User: The target is a bacterial pathogenicity island protein.

Target sequence: MIKKIKDIIKLEVNYLNRIDKDNTDNDGIILKANNNVNLPNEDNEAYVEIIFTMRSVESNSWENEKNKKRILDDENDQNIIGKLRVNYKIICDFSTEREEKMRDALLEIIEPYFRKEVETLLSNMKLPNFILPYRFWENEDN

Starting binder sequence: MSRERLQRLIQLVAEFFASPEAFAELLADVPPAARPDVPYMFRLRDSGELEAYAIYADPDEEAQ

Modelled complex:
């Protein structure tokens, strides 16, 4: 369990905005968020990386994209119109806890900070803001 | 897709995410373990309706 948050440090922010790229044949979008969590070490330091990707979808490819079983991240994918990668360092007091619950707690702590970064990306793309859903802390059956 | 059409699509996505019922229905068939990494796919139909899907790998199909 995380007992007290002492500091949250944004180590790195990378924005990619391709809103001006010509994608006239596209009629849809795929939104994806990935995370990588390093649990607190002996120095009470945890790290969270979150990657948010906005990828346009061509009209001809809709059914193929819908039927894919897995969306792979490809930095060279020219249909990526927006991408955000953020690394956070969290300095905290913690007690022994199951790794899954600790991971969820760290993601919950970072969520408001990451939402601000998503808002910045959308604003820079001249798009309406939205609030990412709370899928990172959704538990399996209790 | 025009800039205006993309803005309309994202506005509908925002409204979709603001509806807990709509989002829960989208995820109803997605296993909880898959949910943190599930991509969401959205398209604006010519009718103006939002088309939404959650895309995930079925564990049983991966085992084949």
């Amino acid at each position: 369990m995380i007992k007290k948050i002492k500091d949250i440090i944004k180590l790195e922010v990378n924005y990619l905005n391709r809103i001006d790229k010509d994608n006239t044949d596209n009629d849809g979008i795929i939104l994806k968020a990935n995370n990588n969590v390093n649990l607190p070490n002996e120095d009470n330091e945890a790290y969270v990386e979150i990657i948010f990707t906005m990828r346009s979808v061509e009209s001809n490819s809709w059914e193929n994209e819908k039927n894919k079983k897995r969306i792979l991240d490809d930095e060279n994918d020219q249909n990526i119109i927006g991408k955000l990668r953020v690394n956070y360092k969290i300095i905290c007091d913690f007690s022994t806890e199951r790794e899954e619950k600790m991971r969820d707690a760290l993601l919950e702590i970072i969520e408001p900070y990451f939402r601000k970064e998503v808002e910045t990306l959308l604003s820079n793309m001249k798009l309406p803001n939205f609030i990412l859903p709370y899928r990172f802390w959704e538990n399996e059956d209790n | 897709m025009s800039r205006e059409r993309l803005q309309r699509l994202i506005q509908l996505v925002a409204e979709f995410f603001a509806s807990p019922e709509a989002f829960a229905e989208l995820l109803a068939d997605v296993p909880p373990a898959a949910r943190p990494d599930v991509p969401y796919m959205f398209r604006l139909r010519d009718s103006g309706e939002l088309e939404a899907y959650a895309i995930y790998a079925d564990p049983d199909e991966e085992a084949q």

Advisor: All structures and outcomes discussed here are computed predictions, not laboratory measurements.

User: What does M1N do at the binder's N-terminus?

Advisor: It is predicted to be harmless, and the parent sequence stays as it is. Binder M1 forms backbone hydrogen bonds with target N23 and N26 and rests against D27, while asparagine makes no lasting contact. That attachment appears dispensable here.

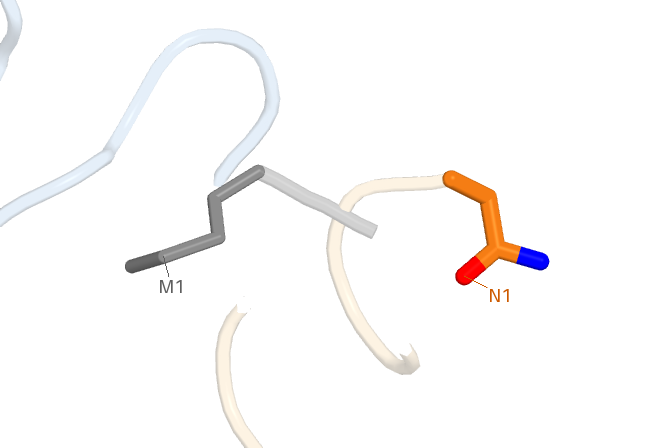
M1N, with the old binder overlaid on the new pose, the old side chain gray and the new one orange; target residues, blue in other close-ups, are too distant to draw. Dashes in these pictures mark polar contacts in a single prediction; the text follows the consensus of the predictions, so the two can differ.

User: What about R3K and L9N in the first helix, with E61Q near the C-terminus?

Advisor: This step ranks worse and is dropped. Binder R3 forms a salt bridge with target D20, which lysine only grazes. Binder L9 covers target G28 and I29, whereas the polar asparagine keeps only I29. Q61 gives up a salt bridge to target K69. Any of these losses could contribute.

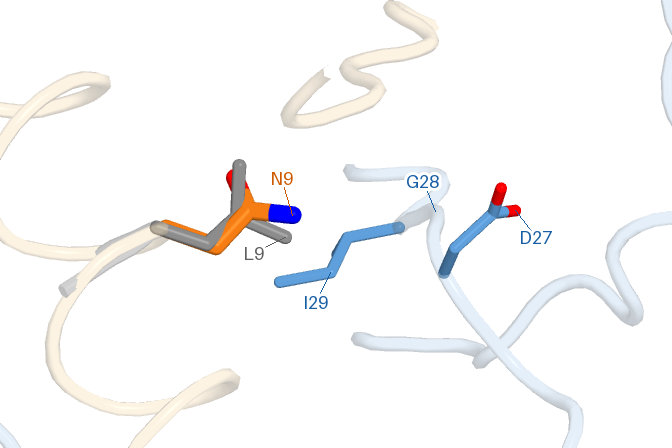
L9N beside target D27, G28 and I29.

User: How does L9Y fare with R43Q and E51L in the binder's strands?

Advisor: It is a large predicted loss, so the parent sequence stands. Originally, binder L9 meets target G28 and I29, and binder R43 and E51 both lie against target W62. The variant cannot be placed reliably on the target, leaving no new contacts to explain the result.

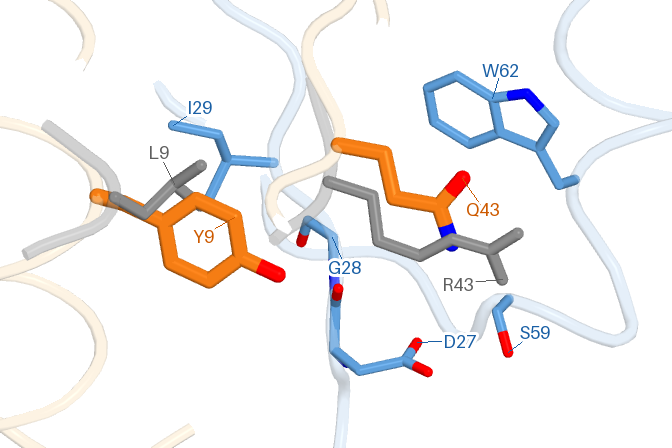
L9Y and R43Q with target D27, G28, I29, S59 and W62.

User: And E61Q alone?

Advisor: It ranks about the same and is not kept. Removing the charge breaks the salt bridge to target K69 at no apparent cost, as often happens with exposed ion pairs. The earlier loss involving E61Q therefore probably comes from R3K, L9N or the combination.

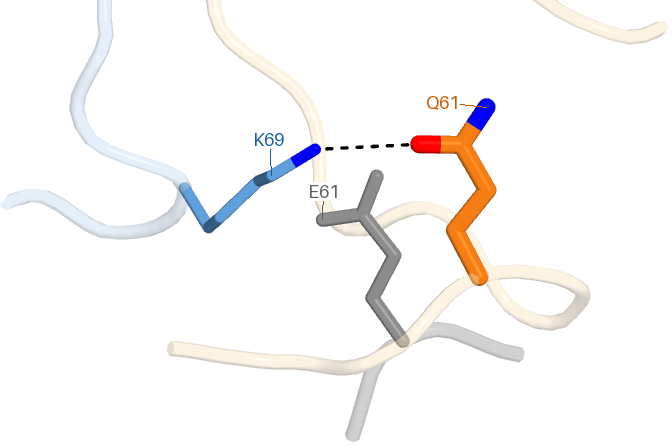
E61Q and target K69.

User: What happens with R3K, L6R and F17I, all in the first helix?

Advisor: The predicted effect is strongly negative, and the changes are discarded. Binder L6 normally sits against target I81 and L127, and binder F17 against target L31, F130 and P133. Now the binder shifts: K3 loses contact, R6 only brushes target I19 and N23, and I17 makes a backbone hydrogen bond to target R115. Adding charge and removing a ring plausibly spoil the helix's hydrophobic face.

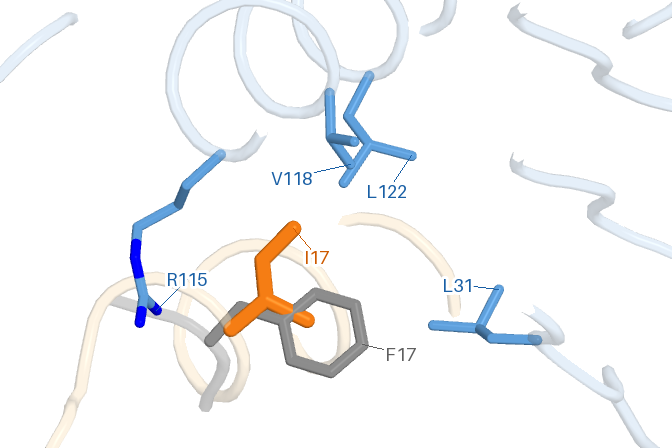
F17I with target L31, R115, V118 and L122, the old binder overlaid on the new pose.

User: What about F17Y and F23M in the helices, plus R43D in the first strand?

Advisor: Together they are predicted to be harmful and are not adopted. Binder Y17 keeps target F130 and P133 but trades L31 for L132, and binder M23 still touches target P133. Binder D43 hydrogen-bonds to target S59 instead of lying along D27 and W62. The hydroxyl in a nonpolar patch or the charge reversal could be responsible.

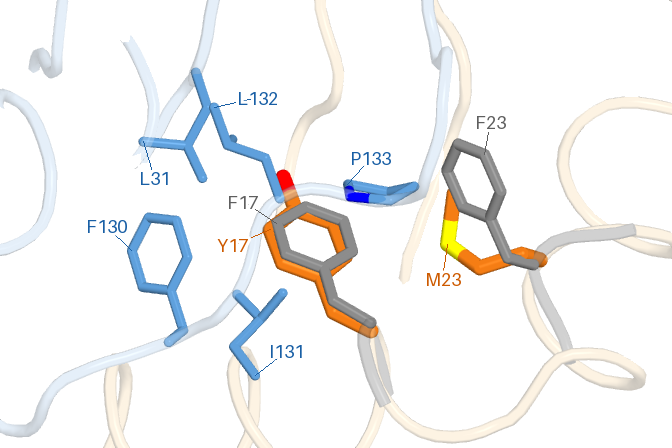
F17Y and F23M near target L31, F130, L132 and P133.

User: What does M41F do in the first strand?

Advisor: It is a predicted gain and becomes part of the parent sequence. Methionine reaches across target I30, V57, W62, E65 and K66, while phenylalanine settles against G28, V57 and S59. Nearby, binder R43 leaves target W62 and hydrogen-bonds to S59. The rigid, flat ring probably suits the surface that glycine leaves open on the target's strands.

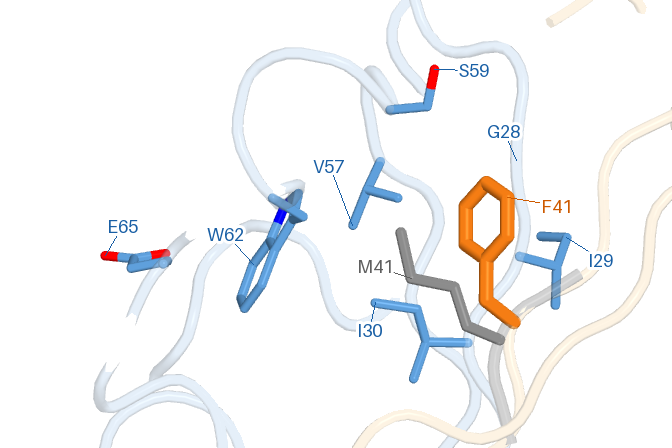
M41F among target G28, I30, V57, S59, W62 and E65.

User: And A57E, in the loop after the second strand?

Advisor: The predicted effect is neutral, so alanine stays. With this parent sequence, neither residue holds a steady contact, and the added charge finds no lasting partner among the target's lysines.

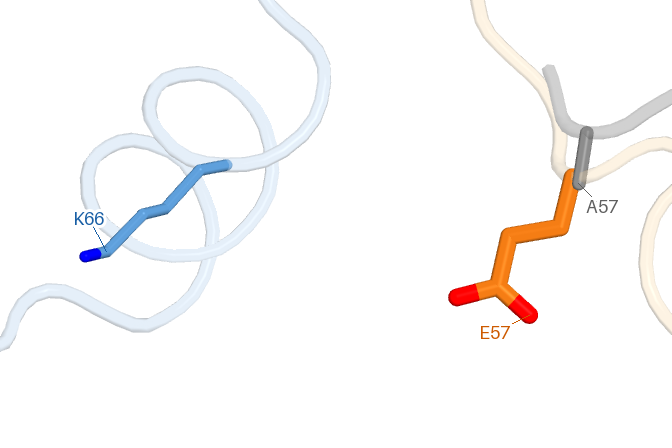
A57E and target K66.

User: How does M1N fare alongside F42Y in the first strand?

Advisor: The pair ranks far worse and is dropped. N1 again loses the terminal contacts. Binder Y42 keeps phenylalanine's backbone pairing with target I29 and its contact with L31, but the binder shifts and its F41 leaves target G28. Since M1N alone is harmless in the starting design, the new hydroxyl beside nonpolar residues is the likelier cause, though the parent sequence differs.

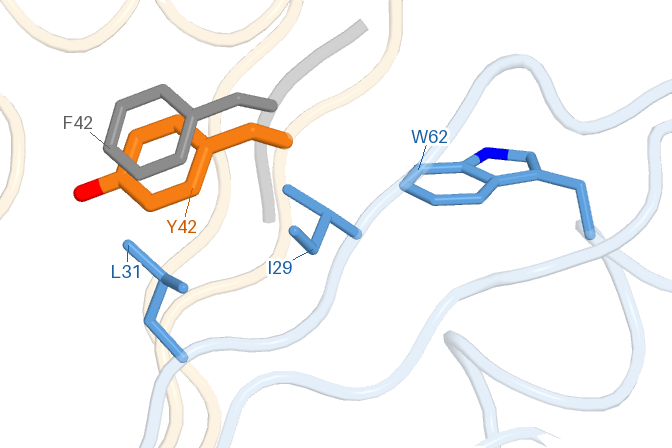
F42Y with target I29, L31 and W62.

User: What about Q7W and A24Y in the helices, with I55Y in the second strand?

Advisor: This step is a predicted loss and is not carried forward. Binder W7 still touches target P128 but lacks glutamine's hydrogen bond to the target K126 backbone. Binder Y24 only skims target R135 and F136, where alanine has no contact. Binder Y55 exchanges target I30 for I71 and K68, hydrogen-bonding to the latter's backbone. The added aromatic surface apparently fails to repay what is lost.

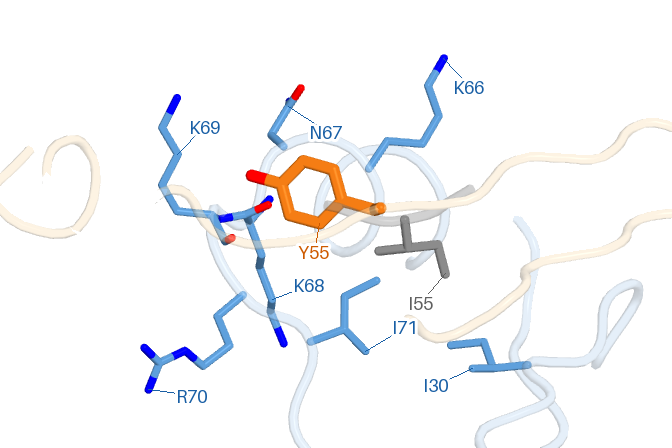
I55Y near target I30, K68, K69 and I71.

User: What comes of L6F, F41L and A57S?

Advisor: They rank worse, leaving the parent sequence unchanged. Binder F6 keeps leucine's contacts and adds target I81, while binder S57 stays unengaged. Binder L41 leaves target G28 and S59 for contacts resembling those of the original methionine, and binder R43 loses its hydrogen bond to S59. Losing the ring at 41 is a plausible cause, although this step does not isolate it.

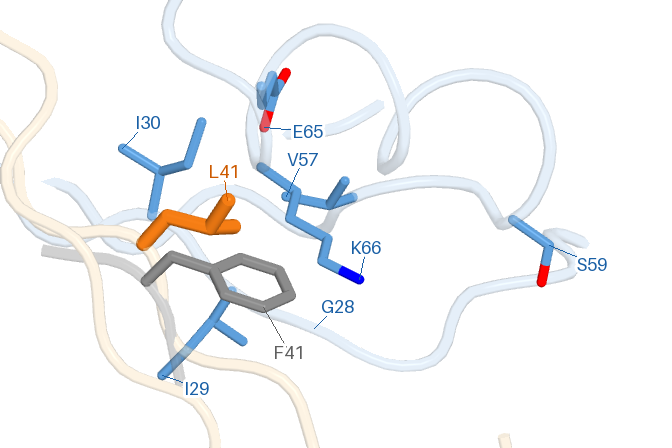
F41L among target G28, I30, V57, S59, E65 and K66.

User: And Y40A and L44R in the first strand, together with E61L?

Advisor: They are predicted to be very harmful and are discarded. In the parent sequence, binder Y40 pairs its backbone with target L31 and touches F136, binder L44 grazes target D27, and binder E61 is free. No dependable pose emerges for the variant. Alanine favors strands less than tyrosine does, so the pairing strand may be destabilized, but that is conjecture.

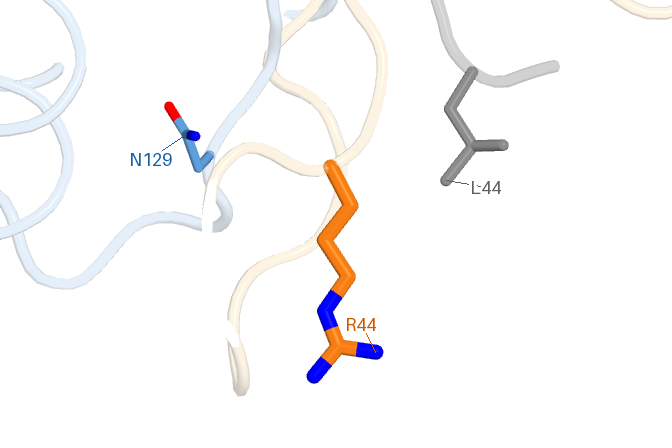
L44R near target N129, with the variant overlaid on the earlier design's pose.

User: What does I10V do in the first helix?

Advisor: It is predicted to be harmless, but is not kept. Valine is one carbon smaller yet reaches the same target residues, L127, P128 and F130. Either branched hydrophobic side chain seems sufficient.

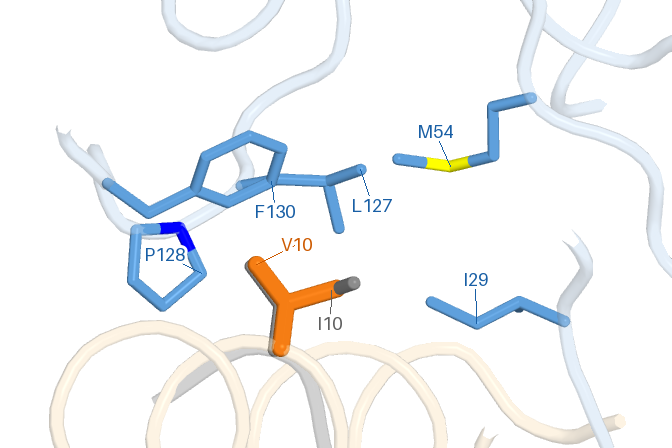
I10V with target I29, M54, L127, P128 and F130.

User: What about P36G and P39A, where a loop leads into the first strand?

Advisor: This is a large predicted gain, and both changes enter the parent sequence. Binder P36 rests on target W137, which glycine only brushes, and binder A39 keeps target K32 but releases L72. Around them, binder D37 takes up target L72 and binder R35 reaches target N139. The changed residues touch less, so their own contacts do not explain the gain. Removing the prolines may let the backbone settle more comfortably, though neither change can be credited alone.

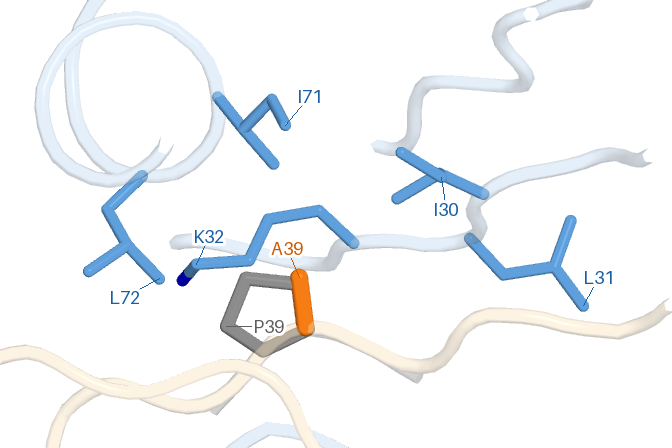
P39A beside target I30, L31, K32, I71 and L72.

User: And R35Y in that same loop?

Advisor: It ranks level with the parent sequence, so arginine remains. Arginine touches target N139, while tyrosine touches neighboring E140. One contact with the target's tail seems about as useful as the other.

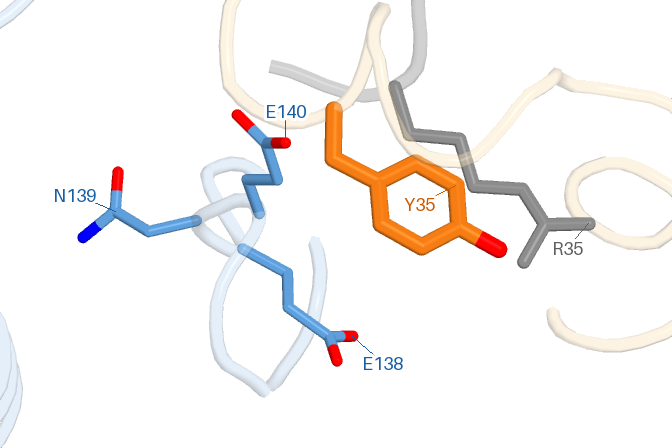
R35Y with target E138, N139 and E140.

User: How do F23Y, I55L and A57I fare?

Advisor: They are predicted to be helpful and are carried forward. Binder Y23 keeps target P133 but loses F136. Binder L55 keeps target I30 and swaps W62 and K68 for I71. Binder I57 lies against target K69 and L72, on a helix that alanine hardly reaches. The binder's loop also gains backbone hydrogen bonds, from P32 to target E140 and from G36 to target E138, and its R35 forms a salt bridge with E140. Either the nonpolar packing or the loop pairing could underlie the gain.

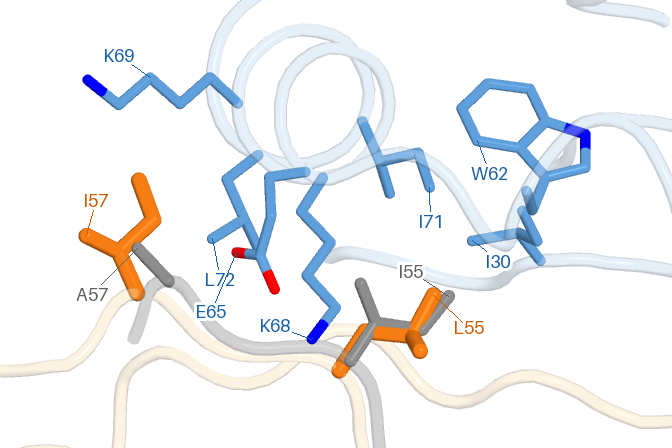
I55L and A57I with target I30, W62, K68, K69, I71 and L72.

User: Which design is best overall?

Advisor: The one carrying F23Y, P36G, P39A, M41F, I55L and A57I. It ranks far better than the start, and its interface is predicted with confidence.

Final sequence: MSRERLQRLIQLVAEFFASPEAYAELLADVPPAARGDVAYFFRLRDSGELEAYALYIDPDEEAQ

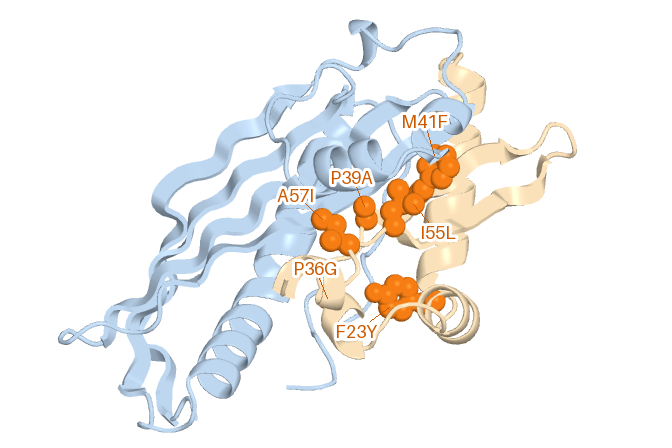
The whole final complex, with the target pale blue, the binder pale orange and side chains that differ from the start as orange spheres.

User: What does this target want from a binder?

Advisor: The predictions favor a strand that pairs with the target's own, supported by a hydrophobic helix face. Binder Y40 and F42 pair their backbones with target L31 and I29. Between them, phenylalanine at 41 covers target G28, V57 and S59, the only gain traced to a single change. On the helix, nonpolar binder L6, L9, I10 and F17 cover target I29, L31, L127, P128 and F130, with valine tolerated at 10. Binder R3 and Q7 add polar links to target D20 and the K126 backbone.

The predictions also favor glycine and alanine together over prolines at binder 36 and 39, and, as a group with Y23, aliphatic side chains at 55 and 57 facing target I71 and L72. The contacts of binder M1 and E61 appear expendable.

They disfavor combinations that put polar or charged groups on the hydrophobic face, add hydroxyls to binder F17 or F42, or remove the rings at 17, 40 or 41. Those warnings come from grouped changes, so each is an inference.